Researcher: The target is a bacterial nucleotidyltransferase domain-containing protein: MAPVDISKVKSFLAEKEKKRERQLKERLKKAHADFLSIVRMIIDKYNPRKIYQWGSLIHSEHFSELSDIDIALEGISSVEQLFQLYGDAMKMTDFPLDIVEIEKLEPEFRKIIIEHGKLIYEREDKNIGSD

The starting minibinder is: MRARYLRRRLRRLARQERELRRSGPVNKSHVSILYQLFRSFLRQFRRSGAAEAPDPYVRRLIAEIRRFFRRYF

A model of the two together, with the target as the first chain:
């Protein structure tokens, strides 16, 4: 048998890692596209006060094949609205969803989202009688 | 990080189950949605390895949620 070529083994492993990195990048791009579509639907249909992005989608170096699309909402208070919204969002993605109501979170978790999440939408308050 | 996330998610599922029960006649569409979320949690929980020796509190919450679904499935 010919001796094992260490240079070829190194090249094979490097190419395998490049392929994994490309596949993860494509998955991240899809997750982000689905996230944006879902956020647009939530704004249009449910009129929340605020939307935060949280979890691994905001830090691409932490994104993996198991990552969720993670969304936090302010101004969605009824359990019925939340579940209708979940149903609508589930139709728009194959990624696992974790959608939370800021007002119903434990204080420590709420603080984590507000401090380490990303505020991506805030409804503009119009001045009453300012015309 | 993964263990704390899964515990938080399980507590939210248990809260959401109780909210559905308290909101009057149960909407079967919403029960189905909660069931899908619970199944997603169980998949993540099994992949994490935590299912092999679960905390008694975690085990009780899972059993509570399963009991709720037995009425509908």
């Amino acid at each position: 048998m010919a001796p094992v070529d260490i240079s070829k083994v190194k090249s094979f492993l490097a190419e395998k890692e490049k392929k994994r990195e490309r596949q993860l990048k494509e998955r991240l791009k899809k997750a982000h596209a689905d996230f944006l579509s879902i956020v647009r639907m939530i704004i249009d249909k449910y009129n929340p006060r605020k939307i935060y992005q949280w979890g691994s989608l905001i830090h691409s170096e932490h994104f993996s094949e198991l990552s969720d699309i993670d969304i936090a909402l302010e101004g969605i208070s009824s359990v019925e609205q939340l579940f209708q919204l979940y149903g609508d969002a589930m139709k728009m993605t194959d990624f696992p969803l974790d959608i939370v109501e800021i007002e119903k979170l434990e204080p420590e978790f709420r603080k984590i989202i507000i401090e380490h999440g990303k505020l991506i939408y805030e409804r503009e308050d119009k001045n009453i009688g300012s015309d | 990080m993964r263990a704390r996330y899964l515990r938080r998610r399980l507590r939210r599922l248990a809260r959401q189950e109780r909210e559905l029960r308290r909101s009057g006649p149960v909407n079967k569409s919403h029960v189905s949605i909660l069931y899908q979320l619970f199944r997603s949690f169980l998949r993540q929980f099994r992949r994490s390895g935590a299912a092999e020796a679960p905390d008694p509190y975690v085990r009780r919450l899972i059993a509570e949620i399963r009991r709720f679904f037995r009425r509908y499935f």

How does it sit?

Modeller: Two of its helices lie against the target. Helix 1 offers arginines to target D68, D98, E101 and E106, while helix 2 covers target F83, Y86 and M90. All the structures and outcomes here are computed by a model, and none is measured.

Researcher: What about R8K+R15M+L20R+S23D in the binder?

Modeller: R8 rests on target F109, R15 pairs with target E101, L20 meets target F83, and S23 grazes target V79. The variant ranks far worse, with no reliable placement. Losing a salt bridge and putting charge beside a phenyl ring may both hurt.

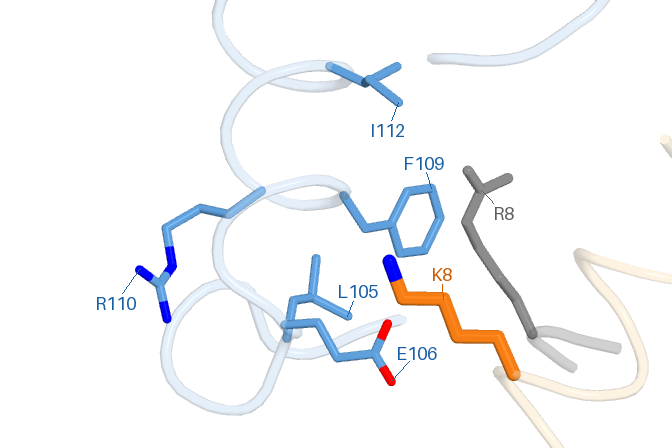
R8K overlaid on the earlier pose near target E106 and F109, with the old side chain gray, the new one orange and target residues blue. In every panel, a dashed line is a polar contact in that particular model; the text counts only contacts that most of the models share.

Researcher: And R12Y+R15G+L20A+I33M?

Modeller: R12 and R15 pair with target D98 and E101, L20 touches target F83, and I33 nestles against target F83, Y86, G87 and M90. Affinity is expected to fall sharply. The pose becomes uncertain, plausibly because both salt bridges go and glycine destabilizes helices.

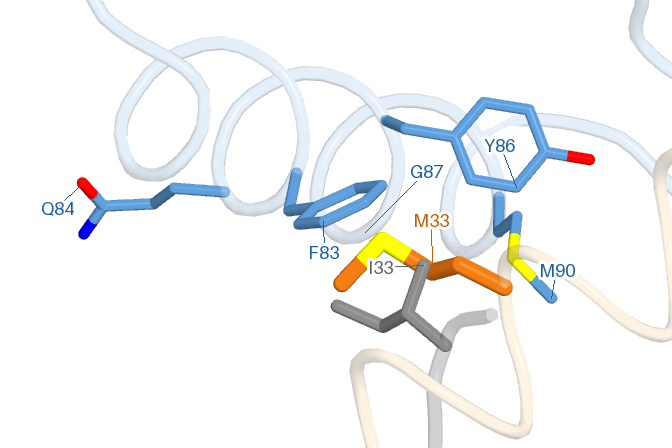
I33M with target F83, Y86, G87 and M90.

Researcher: How does R4A+H30N+V58A fare?

Modeller: Only H30 has steady contacts, with target E80 and F83. The ranking is essentially unchanged, so the starting design stays. N30 still touches target F83, suggesting that the E80 contact is dispensable.

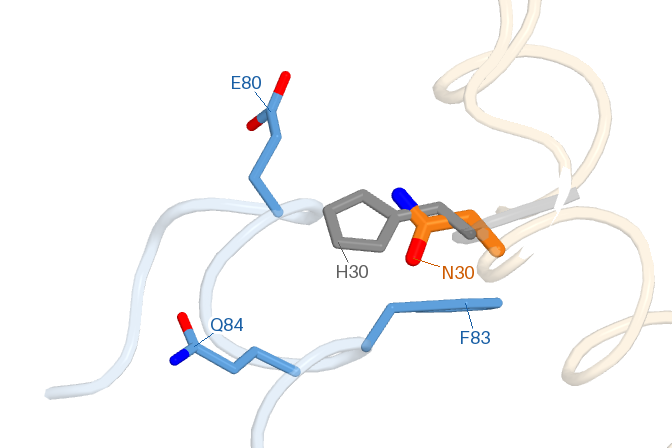
H30N with target E80, F83 and Q84.

Researcher: What about R8W+E19V+I33L+Q44A?

Modeller: R8 and I33 cover nonpolar target surface, E19 pairs with target K104, and Q44 hydrogen-bonds to target D68. This underperforms badly in silico, leaving the pose unresolved. Valine and alanine cannot make those polar links, which may contribute.

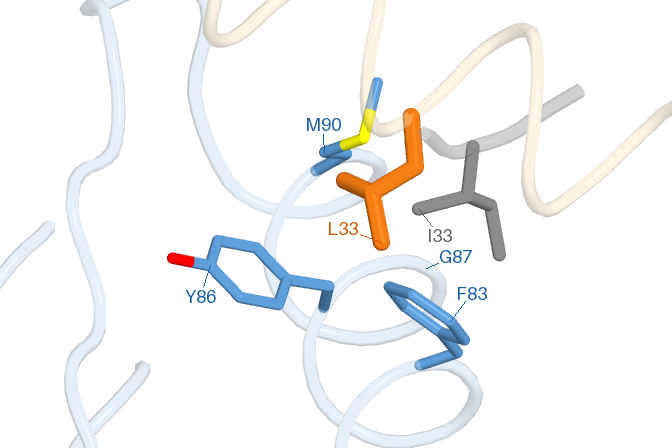
I33L with target F83, Y86, G87 and M90.

Researcher: Take R8E+R11Y+L20F+L34I.

Modeller: R8 lies on target F109, R11 pairs with target E106, and both leucines touch target F83. It ranks much worse and finds no dependable pose. Removing two positive charges and adding a negative one near target E106 is probably unfavorable.

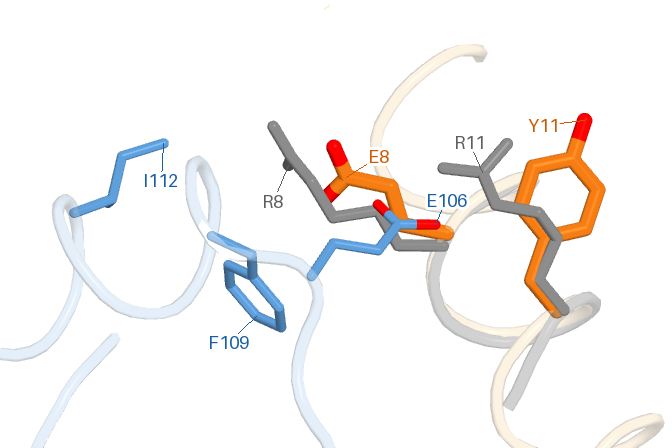
R8E+R11Y overlaid on the earlier pose near target E106 and F109.

Researcher: What happens with R9K+L10I+H30F+Q36R?

Modeller: R9 pairs with target D68 and hydrogen-bonds to the backbone of target L97. H30 touches target E80 and F83, Q36 meets target M90, and L10 has no regular partner. A large affinity loss is predicted, and placement is uncertain. Lysine keeps the charge but may not reproduce arginine's spread of hydrogen bonds.

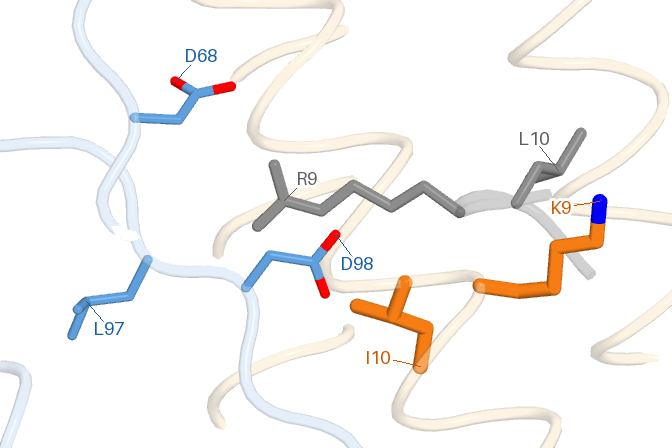
R9K+L10I with target D68, L97 and D98.

Researcher: And R15L+E19K+Q44R?

Modeller: These positions contact target E101, K104 and D68, respectively. The variant ranks far worse, without a trustworthy pose. Two salt bridges become impossible, and K19 would probably repel target K104.

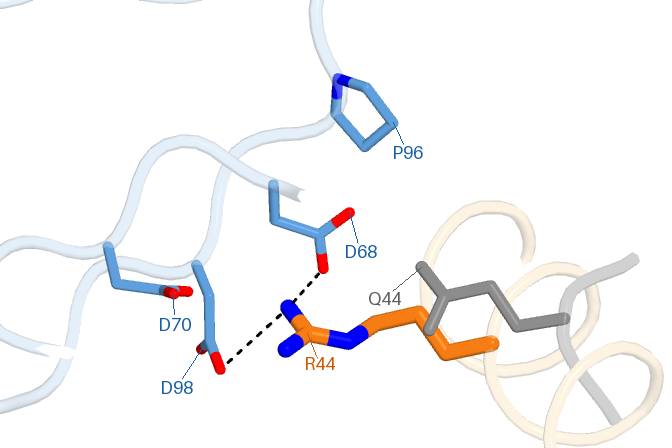
Q44R with target D68, D70 and D98.

Researcher: How about R8K+R9L+L37H?

Modeller: R8 touches target F109, R9 engages target D68, L97 and D98, and L37 sits on target Y86 and M90. It underperforms heavily in silico, with no settled pose. The chemistry looks mismatched: leucine faces acids, and polar histidine faces a greasy patch.

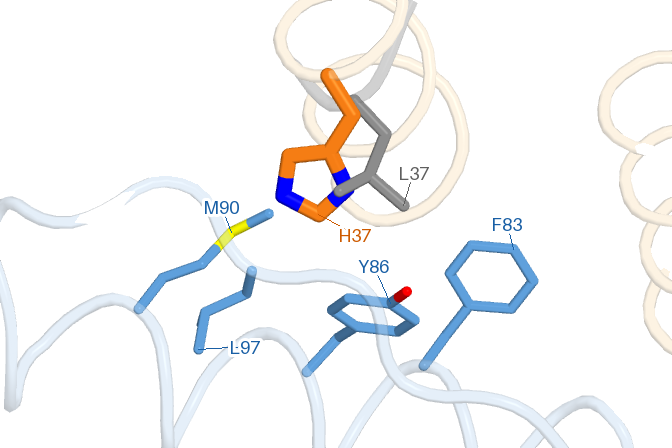
L37H overlaid on the earlier pose near target F83, Y86 and M90.

Researcher: What does R8L+I33Q+L37R do?

Modeller: R8 leans on target F109, while I33 and L37 share target Y86 and M90. This is expected to reduce affinity greatly. L8 keeps its contact and Q33 hydrogen-bonds to the backbone of target F83, but R37 loses target M90. Binder R9 and E19 also lose their bonds to target L97 and K104. Burying polar groups on this patch probably costs more than one hydrogen bond repays.

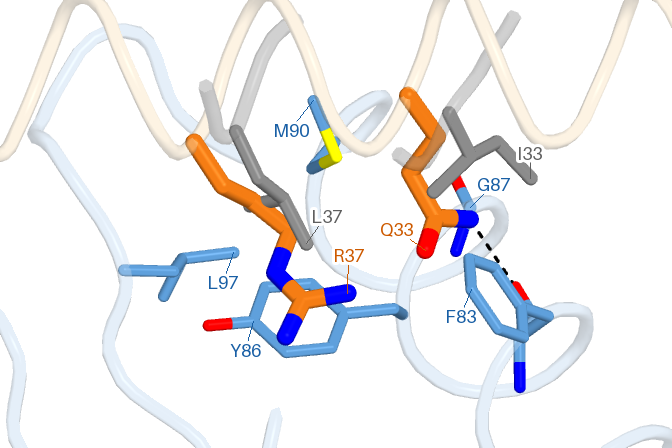
I33Q+L37R with target F83, Y86 and M90.

Researcher: And E19D+H30W+L37V?

Modeller: E19 reaches target V79 and K104, H30 meets target E80 and F83, and L37 covers target Y86 and M90. The ranking drops steeply and the pose is unclear. Aspartate and valine may fall short of their partners, while tryptophan could crowd its site.

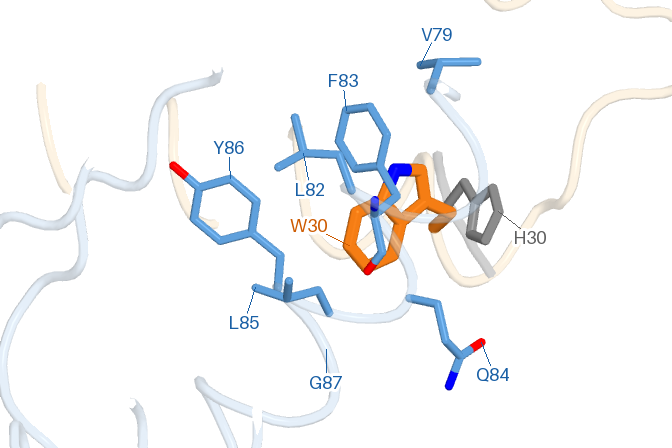
H30W overlaid on the earlier pose near target V79, F83 and Q84.

Researcher: What about R15V+Q16Y+S23L+H30V?

Modeller: R15 pairs with target E101, Q16 and H30 touch target F83, and S23 skims target V79. It ranks worse. Y16 contacts target L82 and F83, V30 keeps target F83, and L23 brushes target E80, but V15 loses steady contact. The added packing apparently fails to replace the salt bridge.

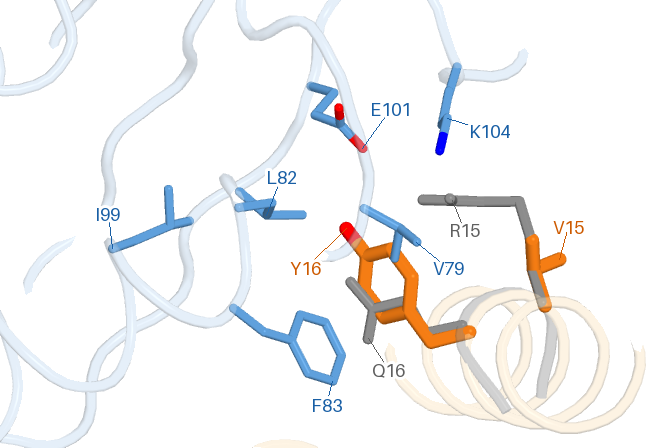
R15V+Q16Y with target L82, F83, E101 and K104.

Researcher: How does S40T+S48Y+Y57E compare?

Modeller: S40 grazes target P96, and the other two make no lasting contact. It outperforms the starting design in silico and becomes the best design so far, so all three changes carry forward. Y48 now lies against target F63, while T40 and E57 add no contacts. Binder M1 and Y5 gain target I58, and R8 pairs with target E106, though Y5 and R9 lose their bonds to target D68 and R47 leaves target L66. The new aromatic contact is a plausible cause, but it is not isolated.

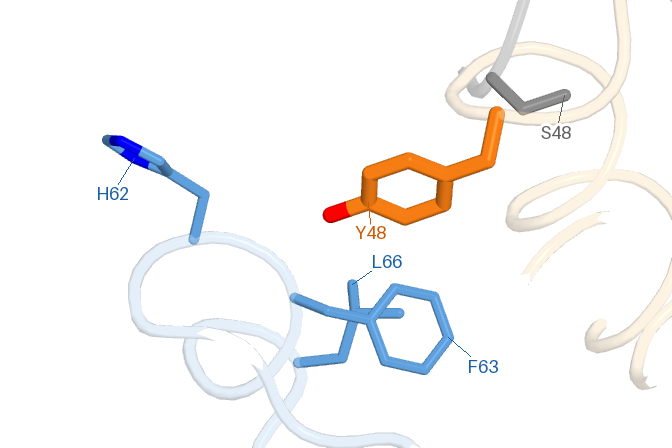
S48Y with target H62, F63 and L66.

Researcher: From there, what about M1W+E19Q+Y48I?

Modeller: M1 touches target I58, E19 pairs with target K104, and Y48 meets target F63. The variant ranks far worse and cannot be placed reliably. Losing both the charge pair and the ring contact could explain it.

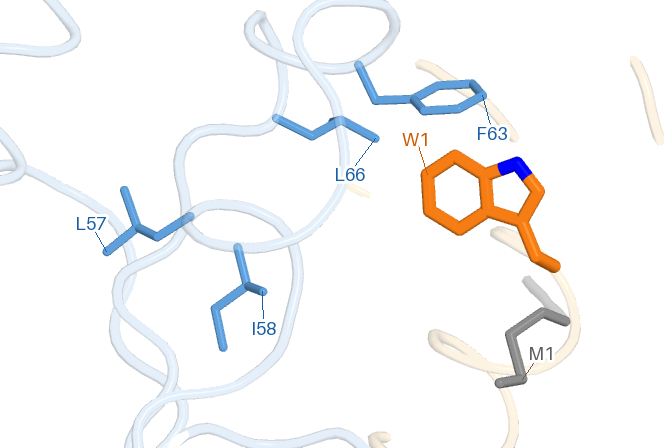
M1W with target I58, F63 and L66.

Researcher: And R15I+E19N+L20F+R47K?

Modeller: R15, E19 and R47 form salt bridges with target E101, K104 and E65, and L20 touches target F83. Predicted affinity falls a long way, with the pose in doubt. The neutral replacements at 15 and 19 are likely suspects.

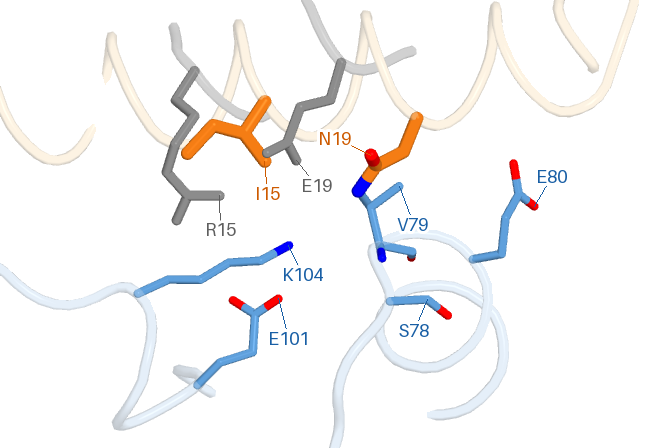
R15I+E19N overlaid on the earlier pose near target V79, E101 and K104.

Researcher: Take R8K+L37I+Q44L.

Modeller: R8 contacts target E106 and F109, L37 covers target Y86 and M90, and Q44 hydrogen-bonds to target D68. It ranks much worse, with no firm pose. Two changes are conservative, so exact shape may matter, or leucine may sit poorly beside the acid.

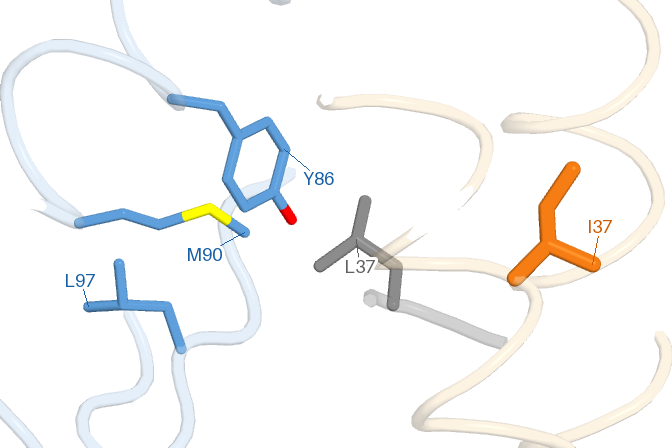
L37I overlaid on the earlier pose near target Y86, M90 and L97.

Researcher: What happens with Y5P+R9L+E19Q?

Modeller: Y5 rests on target W54 and I58, both Y5 and R9 bond to target D98, and E19 pairs with target K104. This underperforms severely in silico, and no clear pose emerges. Proline probably distorts helix 1, and the target's acid loses two partners.

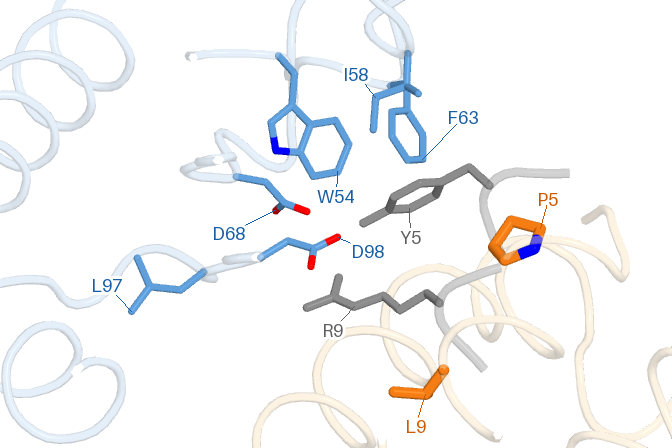
Y5P+R9L overlaid on the earlier pose near target W54, I58 and D98.

Researcher: How about R15Y+E19L+L20F+L34G?

Modeller: R15 and E19 pair with target E101 and K104, and the leucines flank target F83. It is expected to reduce affinity markedly, and placement is unreliable. Both charge pairs go, and glycine probably leaves a gap beside the ring.

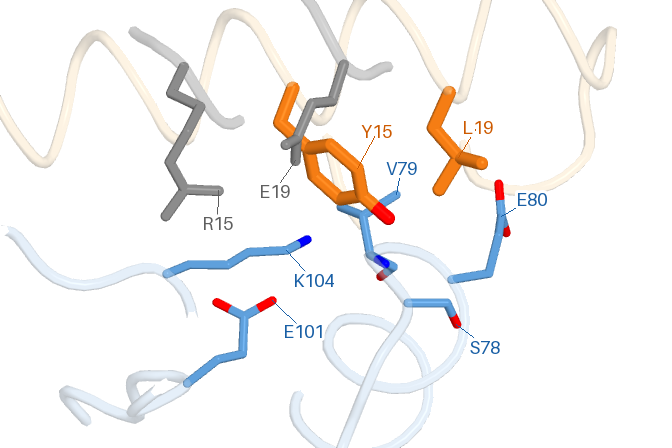
R15Y+E19L overlaid on the earlier pose near target V79, E101 and K104.

Researcher: And R2P+H30N+R39Q+P54L?

Modeller: R2 touches target F63, H30 contacts target F83 and hydrogen-bonds to target E80, and the others have no steady partner. This ranks better, and all four changes join the best design so far. P2 keeps target F63, N30 keeps only target F83, and Q39 and L54 stay clear. Binder Y48 gains a hydrogen bond to the backbone of target S64, which may help. Proline is generally tolerated at a helix's start, but the contacts do not reveal which change is responsible.

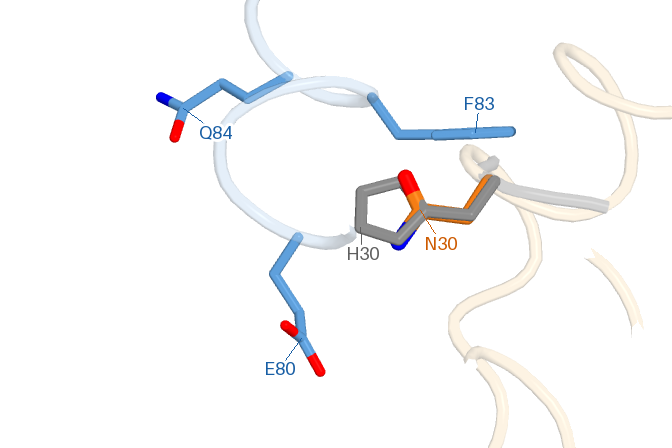
H30N with target E80, F83 and Q84.

Researcher: What about E19D+I33L+Q44H?

Modeller: E19 pairs with target K104, I33 fits against target F83, Y86, G87 and M90, and Q44 now only brushes target D68. The variant ranks far worse, without a convincing pose. Charge and greasiness are preserved at 19 and 33, so reach and branching may matter.

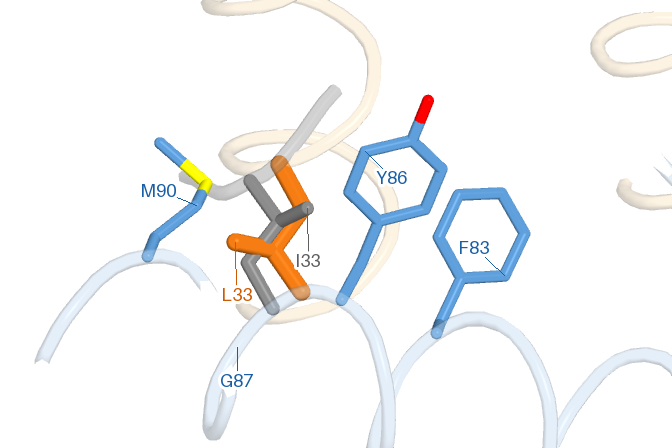
I33L with target F83, Y86, G87 and M90.

Researcher: Which design is best overall?

Modeller: The one carrying R2P+H30N+R39Q+S40T+S48Y+P54L+Y57E. It ranks far better than the start, with a confidently predicted interface. Its sequence is: MPARYLRRRLRRLARQERELRRSGPVNKSNVSILYQLFQTFLRQFRRYGAAEALDPEVRRLIAEIRRFFRRYF

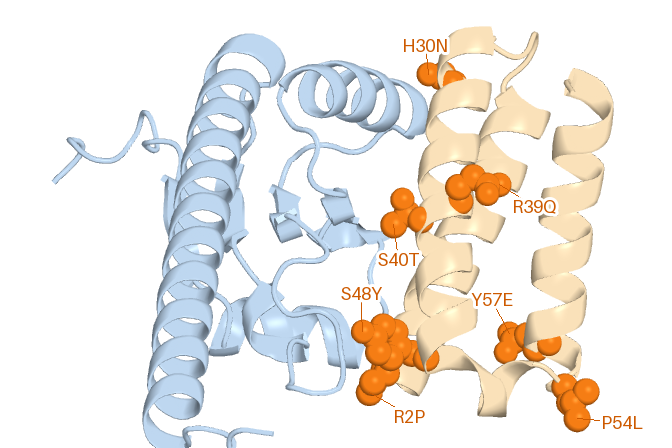
The final complex, with the target pale blue, the binder pale orange and side chains that differ from the start as orange spheres.

Researcher: So what does this target want from a binder?

Modeller: The changes always come in groups, so single positions are inferences. On helix 1, the predictions favor arginines at 9, 12 and 15 facing target D68, D98 and E101, another at 8 over target F109, and glutamate at 19 reaching target K104. They favor nonpolar L20, I33, L34 and L37 around target F83, Y86 and M90. Tyrosine at 5 suits target W54 and I58 while bonding to the nearby acids, and tyrosine at 48 suits target F63 and the S64 backbone. Position 30 accepts a smaller polar residue.

They disfavor neutralizing or reversing the charge pairs, putting polar groups on the greasy patch, and placing glycine or proline within the contacting helices. Even close substitutes at 8, 9, 19, 33, 34 and 37 appear only in variants that rank far worse, so the favored route keeps that core and adds contacts at its edge.